Mutating a nanobody against Mycoplasma ribonucleotide reductase

The target is ribonucleotide reductase from Mycoplasma, possibly a single domain of it: MLLAYISRTNNIQNIVNKLSLDAKSIINISDNPDLILEQDFCLLTYTDFLGQIPDIVLSFLSKNSLKLKAVAGSGNRNFGRNFCGAAKKIQELYHVPIVALFELSGDDESIRNFKEFLITH

The starting nanobody, numbered sequentially like the target rather than by an antibody scheme: QVQLVESGGGLVQPGGSLRLSCAASGSISSFIAMGWYRQAPGEQRESVASMTRDGGINYADSVKGRFTISRDNAKNTVALQMNSLKPEDTAVYYCHAFEYRNGRQSEYWGQGTQVTVSS

The two are predicted to dock like this:
Amino acid sequence: MLLAYISRTNNIQNIVNKLSLDAKSIINISDNPDLILEQDFCLLTYTDFLGQIPDIVLSFLSKNSLKLKAVAGSGNRNFGRNFCGAAKKIQELYHVPIVALFELSGDDESIRNFKEFLITH
Amino acid sequence: QVQLVESGGGLVQPGGSLRLSCAASGSISSFIAMGWYRQAPGEQRESVASMTRDGGINYADSVKGRFTISRDNAKNTVALQMNSLKPEDTAVYYCHAFEYRNGRQSEYWGQGTQVTVSS
Repeated sequence: MLLAYISRTNNIQNIVNKLSLDAKSIINISDNPDLILEQDFCLLTYTDFLGQIPDIVLSFLSKNSLKLKAVAGSGNRNFGRNFCGAAKKIQELYHVPIVALFELSGDDESIRNFKEFLITH
Repeated sequence: QVQLVESGGGLVQPGGSLRLSCAASGSISSFIAMGWYRQAPGEQRESVASMTRDGGINYADSVKGRFTISRDNAKNTVALQMNSLKPEDTAVYYCHAFEYRNGRQSEYWGQGTQVTVSS
């Protein structure tokens, strides 16, 4: 499964680096904001202020939501109920499973489990 | 400000059907998604069905194959056809819209309509 991601504070970029996926399986949304995907993908996103979906993610999903099959999030637990709010909202709007929620750059076990999901789906 | 008004709830026997309708006041062209949530007593509100602006149609697993969401842009309405109703479908059903306009994300909720499935 393709991984499309967006990173603001390097937390998600650190997760992506630790995943060690083939480069052709990874899409950085910031570098490809207008790309139309023809394959199923998982979205890995941060949460904007107050639990909102990042605007660039909304724009990307407006063109690609039919291929969205899973969502993952990274956030800061200090946000309380807004922790990974973007991923949770995307699950509600698009009815896709949340397959990972990372605190910041995540831990090794969570990243290993997420990699296994991406490889086997 | 958008207002959502549900109709079509009621009491029905198991195996029966109901059609819910949600009328929106004002333009719905800026909605990224419209759909239906439900909340049974003592439970959290859950997303049941959604329709996205790009034509995506999605359902919760518990209603897939039994419920059908549809949209009428000319009437600014979204409908939920509920067939083969079960007692576990008993809940208050809420129309929901997610809007992105002028850099602002907004959610709108109807007041809810009761659906009761009982012998």

All structures and binding effects here are computed, and only experiments could confirm them.

What does Y100F+Q105E do in the nanobody's CDR3? Result: predicted binding is far weaker. In the starting design, Y100 rests against the target's D55 and L58 and hydrogen-bonds to D55, while Q105 touches the target's Q52 and L58 and bonds to the backbone of I53. The variant cannot be placed reliably. It loses a hydroxyl and adds a negative charge near an acidic residue, but these effects cannot be separated.

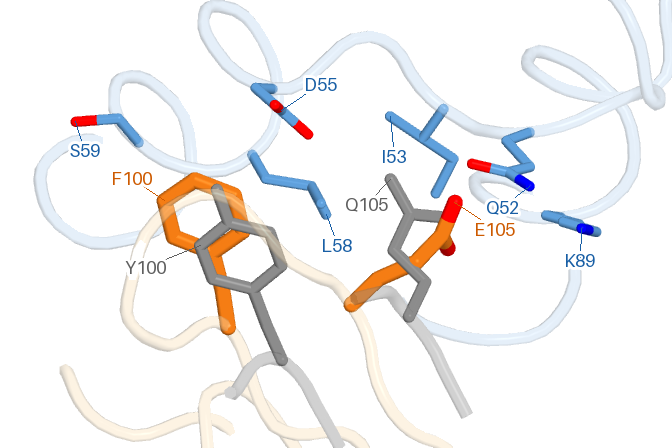
Y100F+Q105E near the target's Q52, I53, D55 and L58, with old side chains in gray, new ones in orange and target residues in blue. These views use one predicted model apiece and draw its polar contacts as dashes; some don't hold up in repeat predictions, and the text doesn't count them.

How does T52M+N58F fare in CDR2? Result: the pair ranks higher and becomes the incumbent, the design to beat. M52 lies against the target's Y94, as the threonine did. F58 keeps the asparagine's contacts with the target's Y94 and H95 and also reaches S65. Larger nonpolar side chains plausibly cover this aromatic patch better, though the trial does not say which mutation matters more.

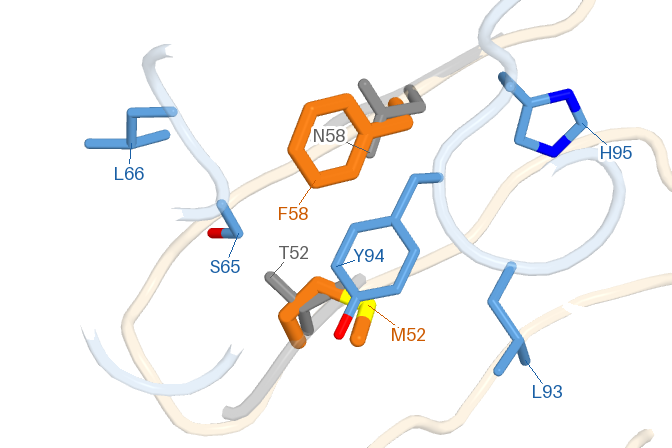
T52M+N58F beside the target's S65, Y94 and H95.

What about F58Y+H96W? Result: the variant falls far behind in the prediction, with no dependable binding position. The nanobody's F58 sits against the target's S65, Y94 and H95, while H96 in CDR3 only grazes the target's L93. There may be too little room for an added hydroxyl at the first site or a bulky tryptophan at the second.

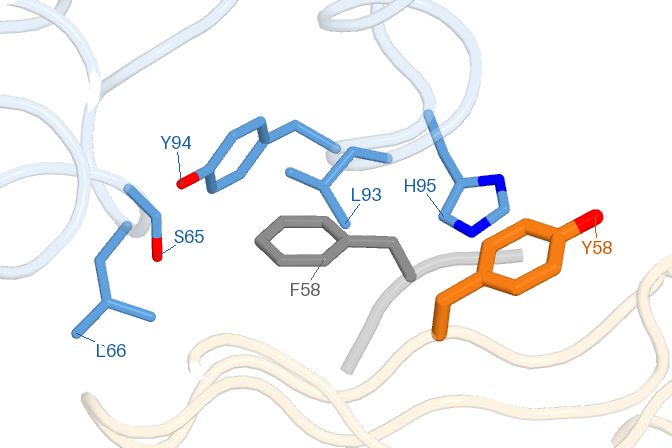
F58Y with the target's S65, Y94 and H95.

How does D54Y+Y100L compare with the incumbent? Result: it is much less likely to bind, by the model. The nanobody's D54, in CDR2, hydrogen-bonds to S65 in a target loop, and Y100 bonds to D55 in a target helix. A large ring replaces the small acid, and leucine has no hydroxyl to offer. The model finds no convincing complex, leaving each mutation's share unclear.

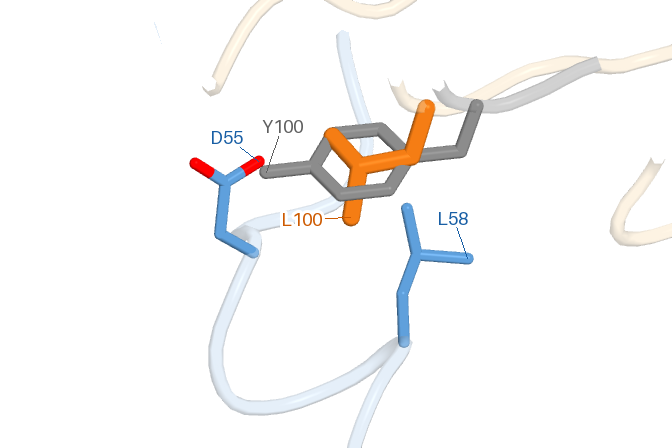
Y100L next to the target's D55 and L58.

What happens with S106T in CDR3? Result: it comes out ahead in the prediction and joins T52M+N58F in the incumbent. Neither serine nor threonine makes lasting contact with the target, so the contacts do not explain the gain. A branched side chain might steady the loop between the nanobody's Q105 and E107, which do touch the target, but that is conjecture.

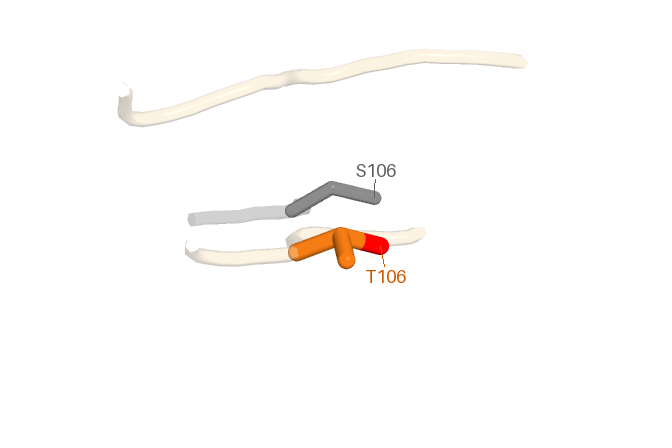
S106T, with no target residue close enough to be drawn.

Where does M52T+Y100L land? Result: it ranks far lower, and its placement on the target is uncertain. The incumbent's M52 leans on the target's Y94, and its Y100 covers D55 and L58. Both mutations shrink a contacting side chain, one in CDR2 and one in CDR3, and trimming both loops at once may leave too little to hold the complex together.

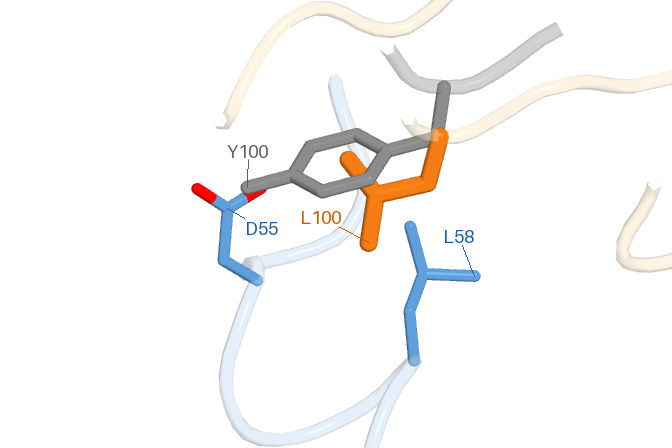
Y100L and the target's D55 and L58.

What does Y100L do alone? Result: predicted binding is about the same, and the incumbent stays. Leucine still touches the target's D55 and L58 but gives up the hydrogen bond to D55. Elsewhere, the nanobody's M52 reaches the target's S65, and D54 touches K63 and bonds to the backbone of N64, while S50 stops resting against L93. The tyrosine's hydrogen bond appears dispensable, and Y100L alone does not account for the earlier drops.

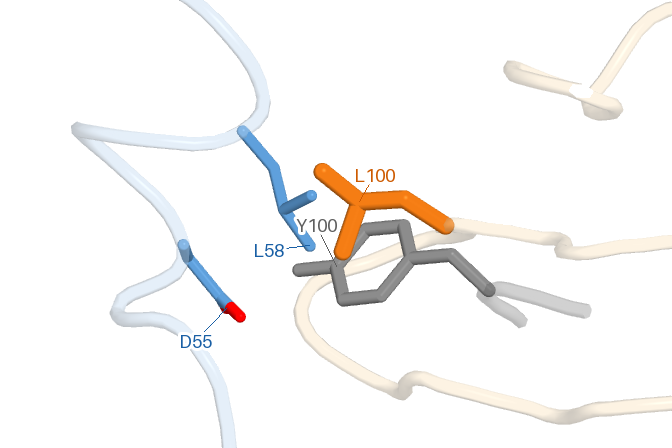
Y100L facing the target's D55 and L58.

How does D54W+Q105L fare? Result: predicted binding is much weaker, and no reliable complex emerges. In this incumbent, the nanobody's D54 lies against the target's S62. Its Q105 touches the target's Q52, I53 and L58 and hydrogen-bonds to the I53 backbone. Leucine's side chain cannot form such a bond, and tryptophan is far bigger than aspartate, so either mutation could be responsible.

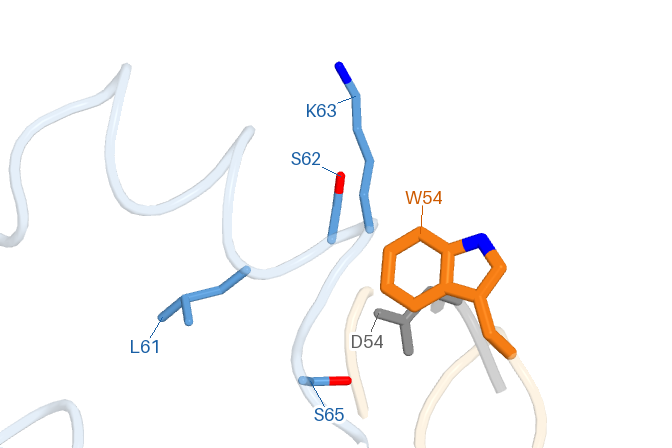
D54W near the target's L61, S62, K63 and S65.

What about D54N+F98K? Result: the pair comes out far behind in the prediction, without a settled position on the target. Asparagine keeps roughly the shape of the nanobody's D54, beside the target's S62, but removes its charge. F98, in CDR3, lies against K89 and L93 on a target helix. Lysine there would trade a nonpolar ring for a positive charge near another lysine, a plausible liability that this pair does not isolate.

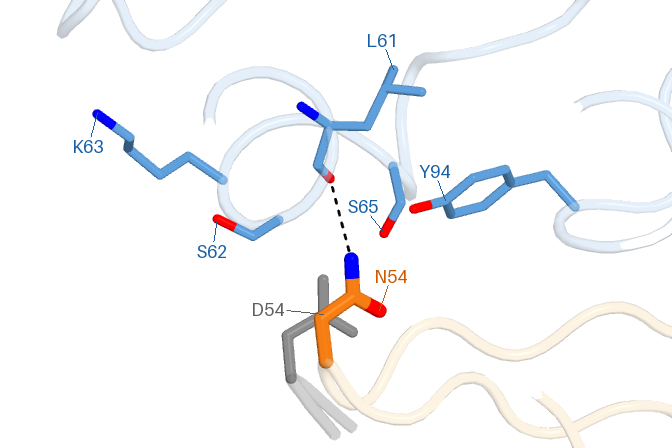
D54N with the target's S62, K63 and S65.

What does Y59W+Y100R do? Result: by the model, binding is far less likely. The nanobody's Y59, in CDR2, only brushes the target's H95, while Y100 meets D55 and L58. Arginine could in principle pair with the acidic D55, but the prediction gives no trustworthy arrangement in which to see that. The charge may suit the nonpolar L58 poorly, or the tryptophan may disturb CDR2.

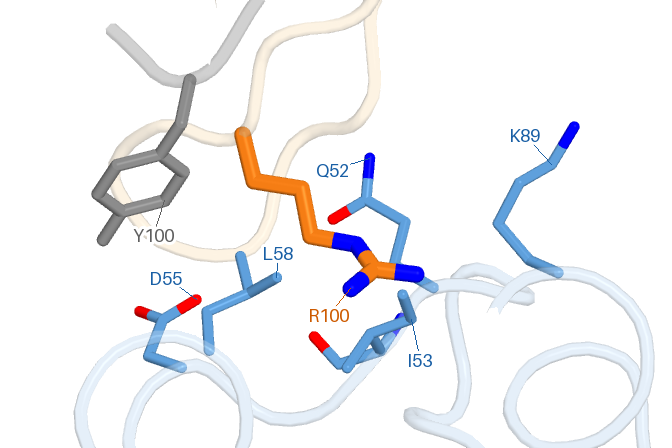
Y100R, laid onto the earlier design's pose, near the target's D55, L58 and K89.

How does S50G+Y59P compare? Result: it ranks much lower and does not dock convincingly. The nanobody's S50, in CDR2, touches the target's L93 and hydrogen-bonds to its backbone, whereas Y59 has just its light contact with H95. Glycine removes the serine side chain and loosens the backbone, and proline restricts it, so the cost may lie in CDR2's shape as well as in lost contacts.

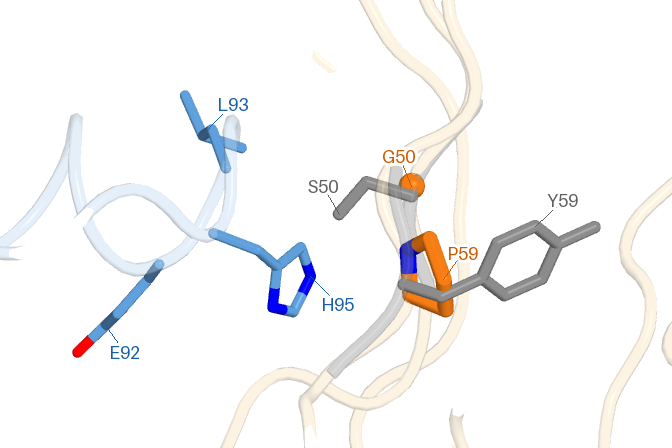
S50G+Y59P beside the target's E92, L93 and H95.

What does M52T do by itself? Result: predicted binding is weaker. Threonine still touches the target's Y94, but the nanobody's framework residues Y37 and S47 lose their hydrogen bonds to the target's E92. Meanwhile its S50 gains a bond to H95 and its D54 touches L66. This single reversal supports methionine, perhaps because a longer side chain fits against Y94 better. The drop is smaller than with M52T+Y100L, so leucine at 100 seems tolerable only in some settings.

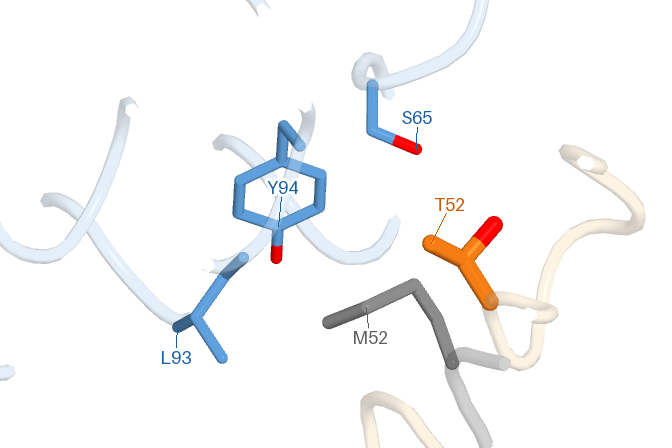
M52T with the target's S65, L93 and Y94.

What happens with F58W+F98H? Result: the variant is far behind in the prediction, and the nanobody shifts on the target. W58 keeps the target's H95 but loses S65 and Y94, while H98 keeps L93 but loses K89. The nanobody's I32 also leaves the target's L58, and Y37 leaves E92. New contacts, including a hydrogen bond from the nanobody's R53 to the target's S62, do not make up the difference. At least one of the phenylalanines seems to help seat the binder.

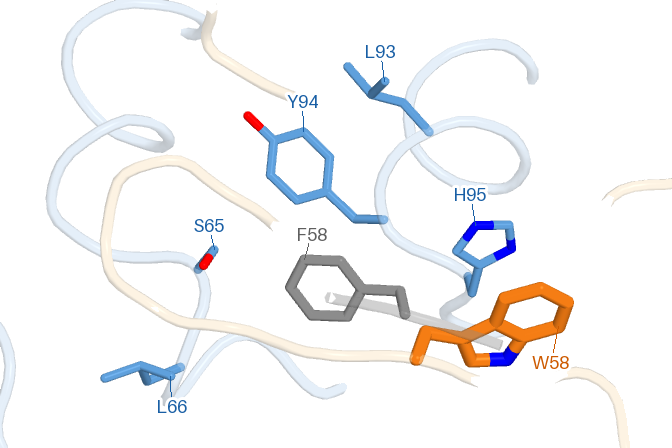
F58W among the target's S65, Y94 and H95.

How does F58A+Y100N fare? Result: it is less likely to bind, by the model. A58 still touches the target's Y94 and H95 but no longer reaches S65. N100 retains the target's L58 and loses D55, although the backbone of the nanobody's G103 gains a hydrogen bond to the target's Q52. Replacing both rings with small side chains probably buries less surface.

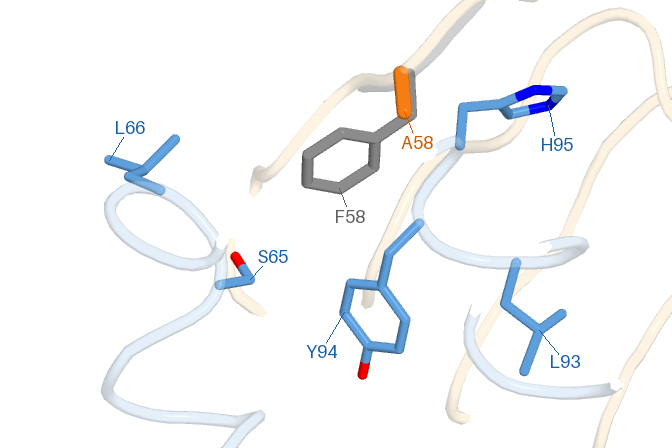
F58A near the target's S65, Y94 and H95.

What about S50L alone? Result: it ranks far lower, with no credible placement. The nanobody's serine sits against the target's L93 and bonds to its backbone. Leucine might look like a good partner for another leucine, but it adds bulk and removes the hydroxyl. This suggests a tight spot that prefers a small polar side chain.

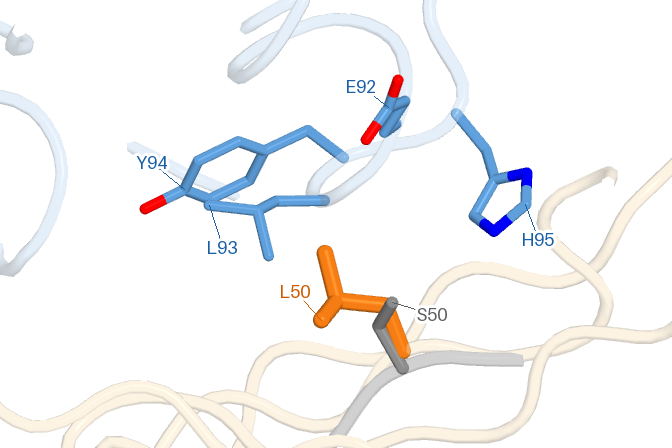
S50L, laid onto the earlier design's pose, with the target's E92, L93, Y94 and H95.

Where does A33V+Y100L land? Result: predicted binding is stronger, and both mutations enter the incumbent. In CDR1, A33 grazes the target's L93, and valine lightly touches Y94 too. L100 contacts the target's D55, without the tyrosine's hydrogen bond or its contact with L58. The nanobody's I32 gains the target's S62, S50 bonds to H95, and M52 reaches S65.

The framework bonds to the target's E92 disappear, as they did with M52T, so losing them need not be costly. Because Y100L alone made little difference, A33V appears to tip the balance, at least alongside L100. It may fill a little space near the target's L93 and Y94.

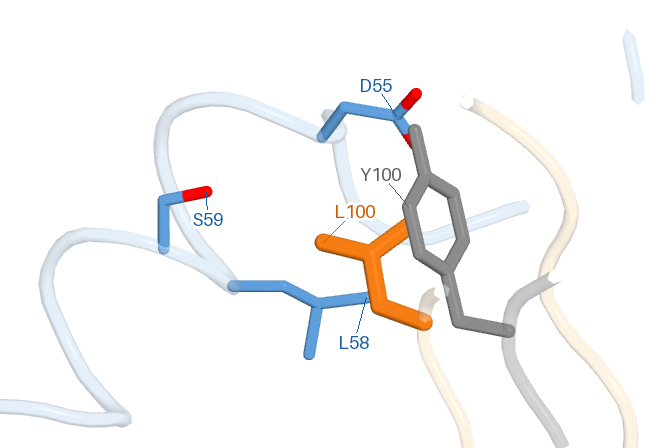
Y100L beside the target's D55, L58 and S59.

How does V33I+L100F compare? Result: it ranks about level, so the incumbent keeps V33 and L100. Isoleucine sits more firmly against the target's L93 and Y94, and phenylalanine extends from the target's D55 to L58 and S59. However, the nanobody's I32 loses the target's L58 and its F98 loses K89, which may offset those gains. F100 is tolerated here, hinting that Q105E was the costlier part of the first trial, though the surrounding sequence differs.

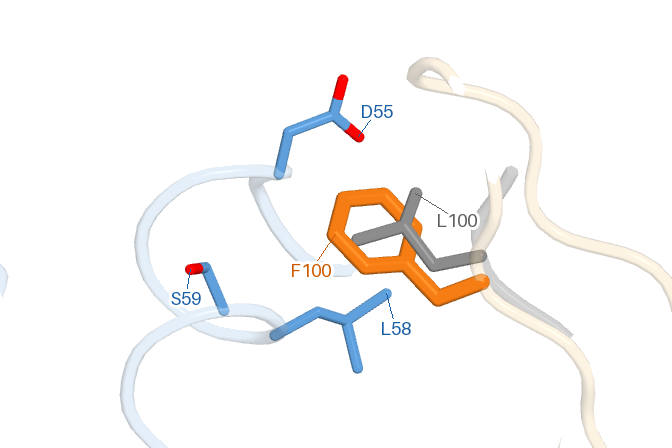
L100F with the target's D55, L58 and S59.

What does M52L+F58N do? Result: the pair is much less likely to bind, by the model, and has no well-defined position. The incumbent's M52 touches the target's S65 and Y94, and its F58 touches H95. Leucine is shorter and more branched than methionine, and asparagine gives up the ring. The drop fits the earlier preference for M52 with F58, without singling out either.

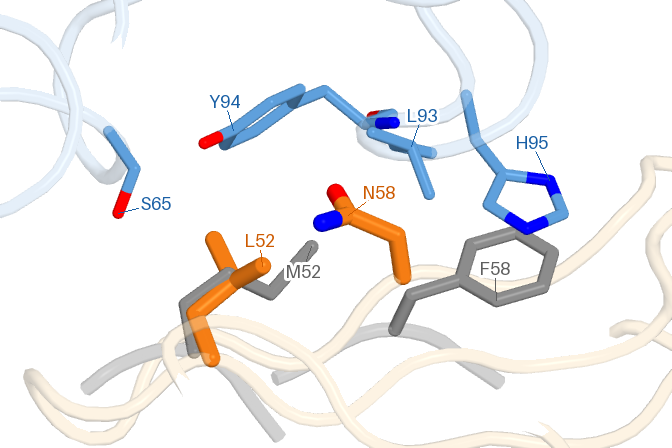
M52L+F58N near the target's S65, Y94 and H95.

The best design overall carries A33V+T52M+N58F+Y100L+S106T. It ranks far higher than the start, and the model is confident in its interface.

Its sequence is: QVQLVESGGGLVQPGGSLRLSCAASGSISSFIVMGWYRQAPGEQRESVASMMRDGGIFYADSVKGRFTISRDNAKNTVALQMNSLKPEDTAVYYCHAFELRNGRQTEYWGQGTQVTVSS

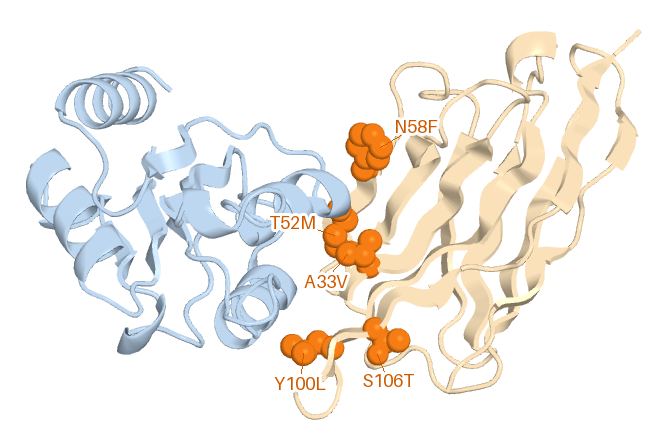
The whole final complex, with the target in pale blue, the nanobody in pale orange and side chains that differ from the start as orange spheres.

Around the target's S65, Y94 and H95, the predictions favor methionine at nanobody position 52 and phenylalanine at 58, with the clearer evidence for methionine. They favor a small polar serine at 50, which ends up bonding to the target's H95, and a modest branched side chain at 33, near L93 and Y94. The nanobody's D54 bonds to the target's S65 and the backbone of N64, and I32 lies against L58 and S62.

In CDR3, the favored design sets F98 against the target's L58, K89 and L93, uses Q105 to hydrogen-bond to D55 and the I53 backbone, and pairs E107 with K89 in a salt bridge, despite the like charge of the target's E92 nearby. Position 100 accepts tyrosine, leucine or phenylalanine beside the target's D55, depending on the other mutations. Threonine is preferred at 106, without steady contact.

The predictions argue against leucine at nanobody position 50 and threonine at 52, especially with L100. Every replacement of D54, F58, Y59, F98 or Q105 also ranks lower, as do arginine and asparagine at 100, but these all came in pairs and are weaker warnings.